# Side-chain replacements in a nanobody against the thioesterase THEM4

The target is acyl-coenzyme A thioesterase THEM4 from an unclassified Desulfotomaculum, or possibly one domain of it. The site combines a surface of strands with neighbouring loops, and the binder is a 114-residue nanobody.

Target sequence: MEDRRNNLCIACSSSNPNGFHVEFKLQDNVCRAYFTAGENHQGRNGLMHGGLISTLLDEAMGQLLWSQNKIAVTAEMKISFSLPVSIGEKLLIEARETDSSRRLCKLSAAITLPDEKQAVTAEGKFLPAKLQ

Starting nanobody: QVQLVESGGGLVQAEGSLRLSCLVSGDMLGKSSNGWYRQAPGKQREFVARIRSFDVIDYADSVRGRFTISKDNSKKTLYLQMGSLQPEDTAVYYCRLASTEDYWGQGTQVTVSS

Numbering is sequential along each chain, with no antibody scheme. All structures and binding changes come from computation, not laboratory measurement.

At the outset, the binder's CDR2 lies across the strands near target E94 and R96. Binder S33, Y37, R50, R96 and A98 surround target E116, in the loop spanning D115 to Q118. Note that each chain has an R96.

## A98W and E101L

The mutant carries A98W and E101L; predicted binding is diminished. In CDR3, A98 rests against target E116, while E101 only grazes target K117. The mutant cannot be placed reliably on the target. Tryptophan may crowd the loop, but the two effects are not separated.

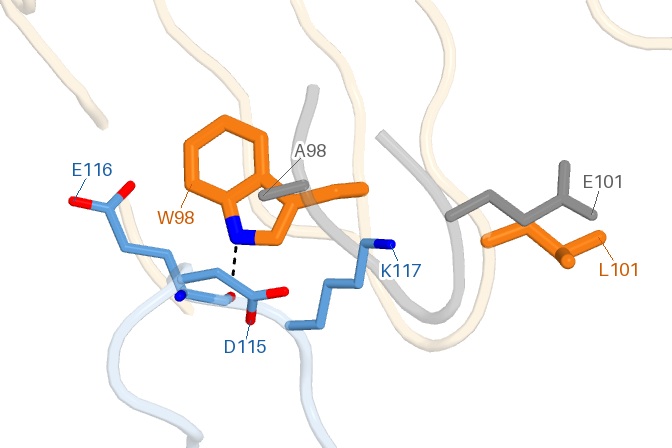
A98W and E101L beside target D115, E116 and K117, with old side chains gray, new ones orange and target residues blue. Dashes in these pictures mark polar contacts in a single prediction; the text goes by what most predictions agree on, which may be fewer bonds.

## R52Q and D55Y

Placing R52Q and D55Y in CDR2 disfavors modelled binding. Binder R52 and D55 form salt bridges with target E94 and R96, respectively. No dependable complex emerges, but neither neutral replacement could keep its bridge, so either might be responsible.

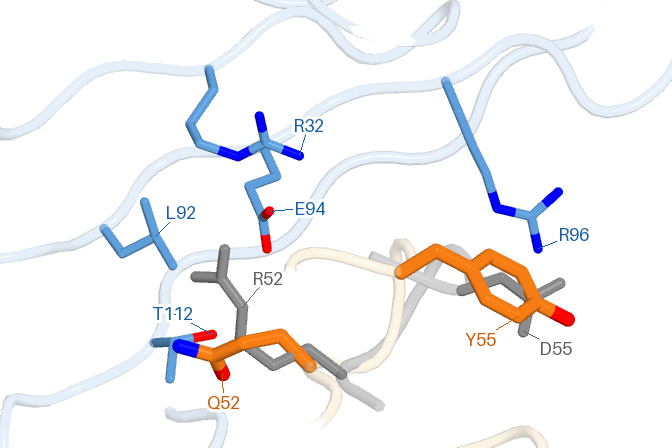
R52Q and D55Y with target R32, L92, E94, R96 and T112.

## R96N

Mutant R96N behaves as a compromised binder in the prediction. This CDR3 arginine lies against target E116, pairs with its charge and hydrogen-bonds to the backbone of target D115. The mutant's placement is uncertain, but short, neutral asparagine probably cannot do all these jobs.

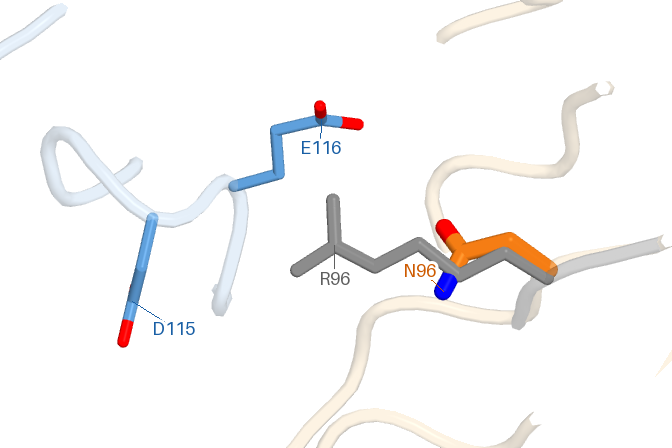
R96N laid onto the earlier design's pose, beside target D115 and E116.

## R96Y and D102G

R96Y with D102G is expected to weaken binding. Tyrosine removes a positive charge facing target E116, and glycine deletes the CDR3 side chain lying against target K117. Either loss could matter, and no trustworthy structure results. The starting nanobody remains the working design.

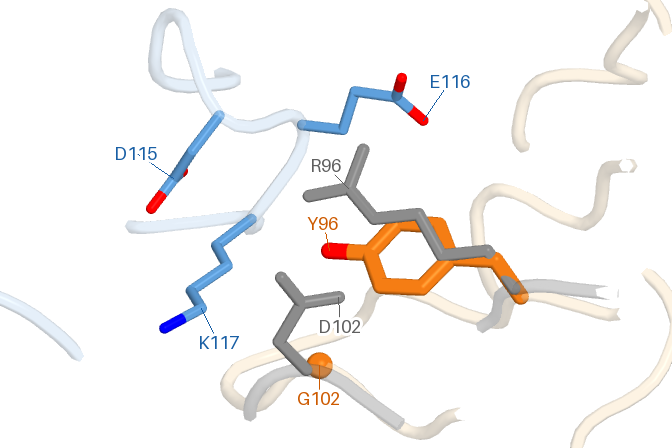
R96Y and D102G with target D115, E116 and K117.

## S53I

For S53I, the computation returns improved binding. This CDR2 position trades a hydrogen bond to target Q118 for packing against the same residue, and neighbouring binder F54 gains contact with target A95. Burying nonpolar surface seems worth more here than the hydroxyl's bond. S53I joins the working design.

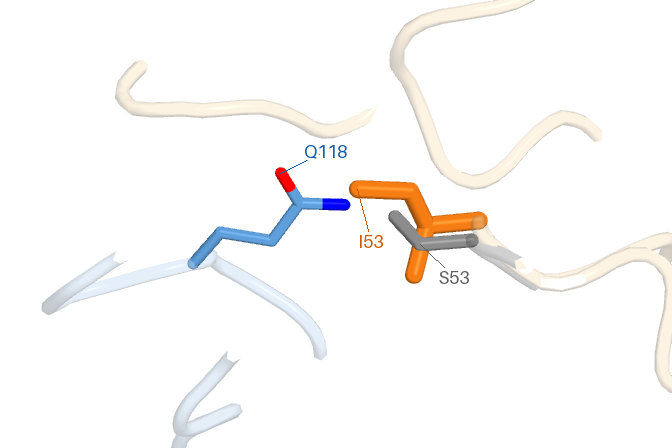
S53I beside target Q118.

## F54L and S99A

The mutant combines F54L and S99A; predicted binding is roughly preserved. Leucine keeps most of phenylalanine's footprint on the target strands, covering E94, A95 and S108 to A110. Binder position 99 bonds to target Q118 backbone to backbone, which alanine does too, and binder T100 gains contact with target L83. With no clear advantage, neither replacement is kept.

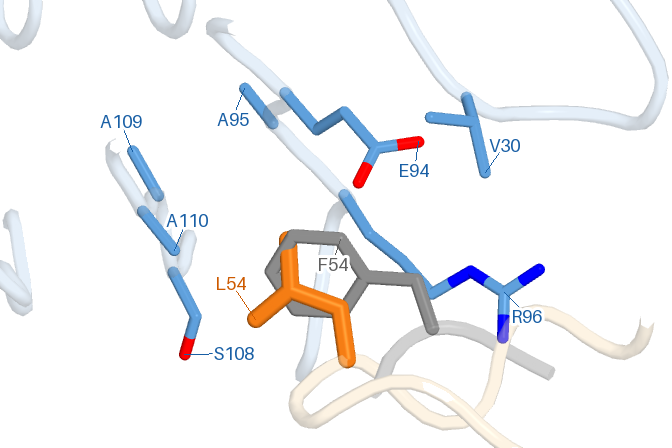
F54L among target V30, E94 to R96 and S108 to A110.

## I53P and T100I

Together, I53P and T100I strongly disfavor predicted binding. Binder I53 leans on target Q118, whereas T100 in CDR3 only brushes the target loops. Proline could distort CDR2, or isoleucine could fit poorly at 100; the mutant offers no convincing complex to distinguish these. Both are dropped.

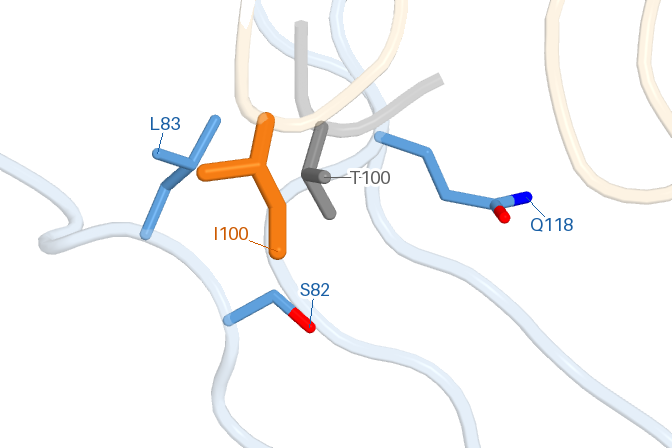
T100I near target S82, L83 and Q118.

## F54Q

Mutant F54Q is modelled as a severely compromised binder. The binder's ring covers target E94 to R96 and S108 to A110, and with glutamine no clear binding arrangement survives. Since leucine is tolerated, this patch probably needs a hydrophobic partner, though not necessarily an aromatic one. F54 stays.

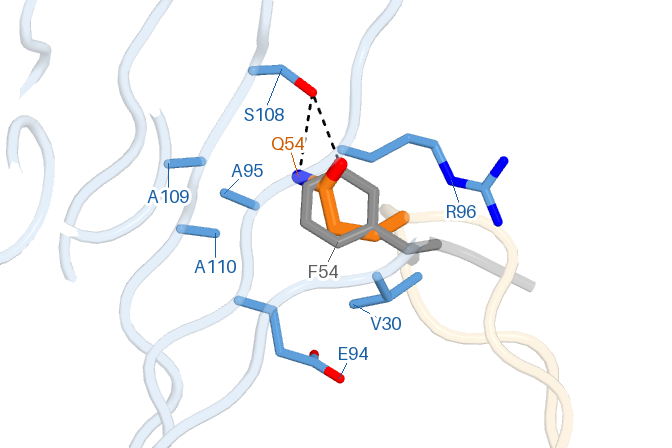
F54Q with target V30, E94 to R96 and S108 to A110.

## A98S

A98S is expected to weaken binding. The binder's methyl group sits against target E116, and the serine mutant has no reliable placement. A hydroxyl might be costly to bury there, or might disturb the bonds around the glutamate. Alanine is retained.

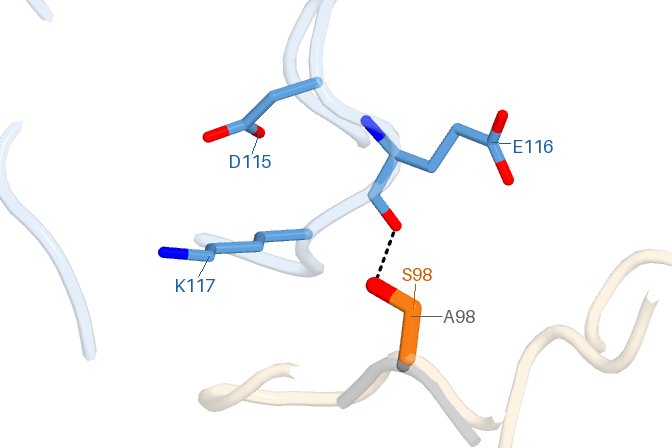
A98S beside target D115, E116 and K117.

## F54N and R96K

For F54N with R96K, the computation gives greatly impaired binding. The pair puts a small polar group over the target strands and alters the binder arginine holding target D115 and E116. The resulting geometry is uncertain, and either change could account for the loss. Neither is kept.

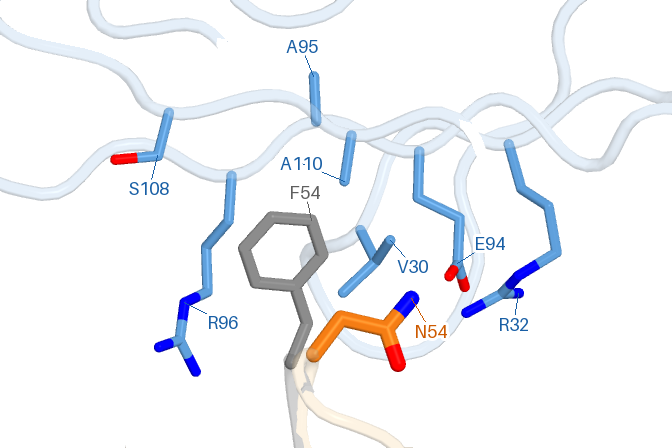
F54N laid onto the earlier design's pose, near target V30, R32, E94 to R96, S108 and A110.

## R96K

The mutant has R96K alone; predicted binding is sharply diminished. Lysine keeps the charge, yet yields no credible complex. Together with the asparagine result, this suggests that arginine's broad guanidinium group is needed to engage target E116 and the D115 backbone at once. The binder keeps R96.

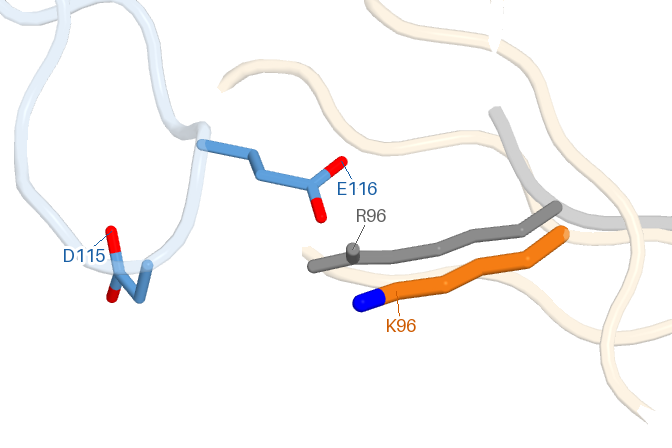
R96K beside target D115 and E116.

## S32G and S99N

S32G in CDR1 with S99N in CDR3 favors modelled binding. Position 32 still only skims target Q118, and position 99 keeps its backbone bond to that residue. Binder R52 loses contact with target L92, as does binder F54 with target A110, so the contacts do not explain the gain. Both replacements enter the working design.

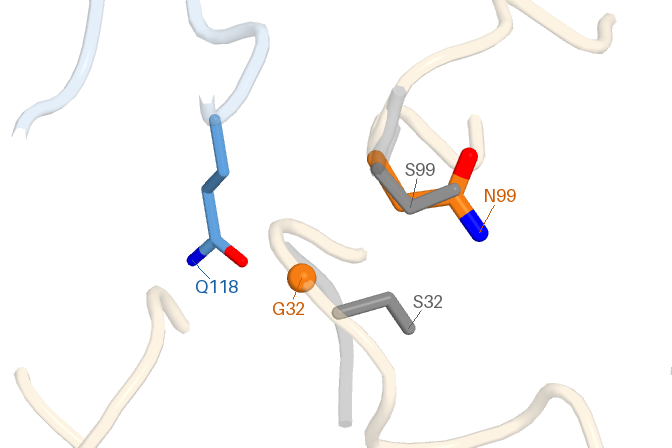
S99N and S32G around target Q118.

## I53S and E101G

The mutant with I53S and E101G behaves as a poorer binder in the prediction. Serine restores the hydrogen bond to target Q118 at the expense of packing. Binder F54 loses target A95 while regaining A110, and binder V56 picks up target R32. Position 101 stays marginal, beside target K117. The result mirrors the earlier S53I gain, although glycine may contribute. The working design is unchanged.

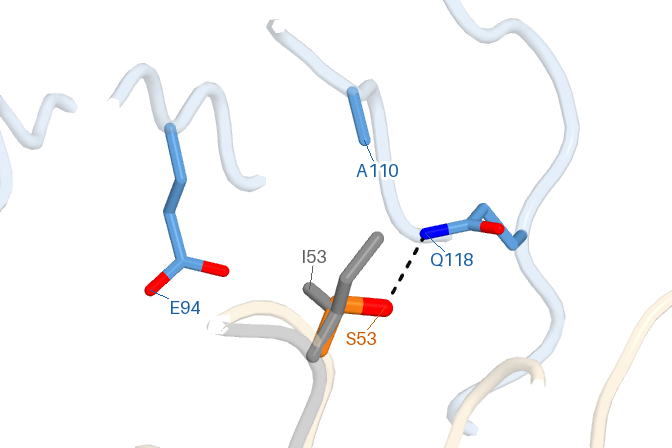
I53S with target E94, A110 and Q118.

## R52Y

R52Y is expected to improve binding greatly. The binder's arginine pairs with target E94 but also sits near the positive charge of target R32. Tyrosine gives up the salt bridge, removes the like-charge encounter and settles against target L92. That relief and the hydrophobic contact plausibly outweigh the lost bridge.

Elsewhere, binder S33 shifts its hydrogen bonding from the side chain of target E116 to its backbone and to Q118, and binder F54 recovers target A110. R52Y is carried forward.

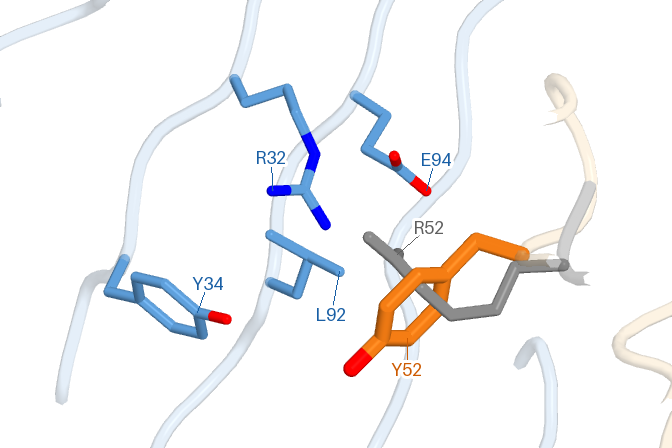
R52Y among target R32, Y34, L92 and E94.

## R50K and I53F

For R50K with I53F, computed binding is heavily impaired. Binder R50 supplies another salt bridge to target E116, and I53 rests on target Q118. Lysine may miss arginine's geometry, or phenylalanine may be too bulky, but neither is tested alone and the mutant's position is unresolved. Both are discarded.

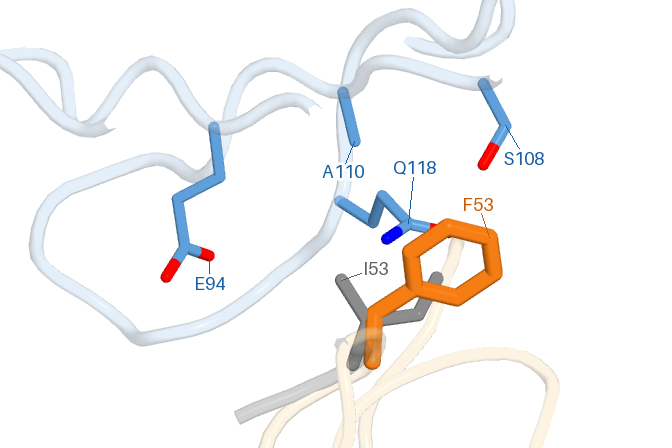
I53F near target E94, S108, A110 and Q118.

## S33T and V56K

The mutant carries S33T and V56K; predicted binding is enhanced. In CDR1, threonine keeps serine's hydrogen bonds and, with its extra methyl group, adds packing against target E116. In CDR2, valine touches target Q27, V30 and R32, whereas lysine touches only R32. Binder F54 also gains a backbone hydrogen bond to target R32, and binder D102 a salt bridge to target K117. The credit cannot be divided, and both replacements are kept.

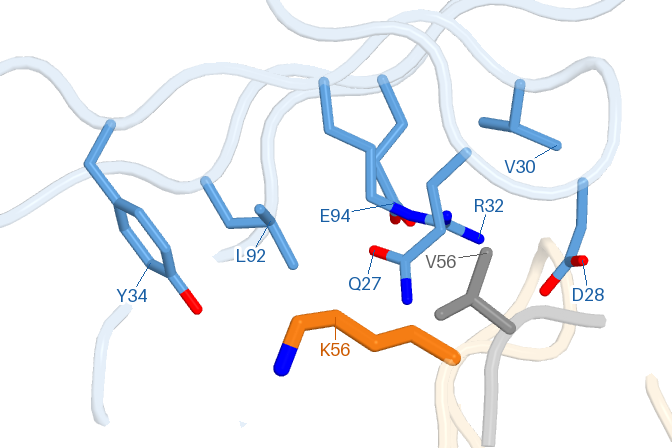
V56K with target Q27, V30, R32 and their neighbours.

## What the predictions favor

The best design carries S32G, S33T, R52Y, S53I, V56K and S99N. Its interface is modelled with confidence, and its predicted binding is far better than that of the starting nanobody.

Final sequence: QVQLVESGGGLVQAEGSLRLSCLVSGDMLGKGTNGWYRQAPGKQREFVARIYIFDKIDYADSVRGRFTISKDNSKKTLYLQMGSLQPEDTAVYYCRLANTEDYWGQGTQVTVSS

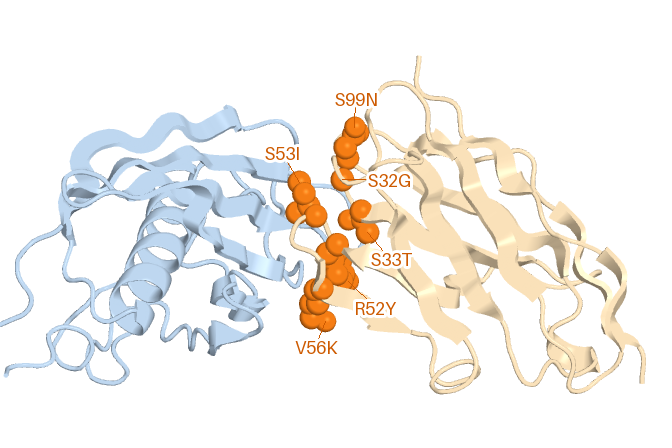
The final complex, with the target pale blue, the binder pale orange and side chains that differ from the start as orange spheres.

At the target loop, the predictions favor enclosing E116 with binder arginines at 50 and 96, hydrogen-bonding hydroxyls at 33 and 37, and a small nonpolar alanine at 98. Binder position 99 meets target Q118 through its backbone and appears tolerant, while binder D102 complements target K117.

Over the strands, they favor a hydrophobic stretch of CDR2: tyrosine at 52 against target L92 and T112, isoleucine at 53 against nearby Q118, and phenylalanine or perhaps leucine at 54. Alongside, binder D55 pairs with target R96.

They argue against replacing binder R96, even with lysine, against polar side chains at 54 or 98, and against keeping arginine at 52 beside target R32. Tryptophan at 98, lysine at 50, and proline or phenylalanine at 53 are also suspect, though each is seen only alongside another replacement.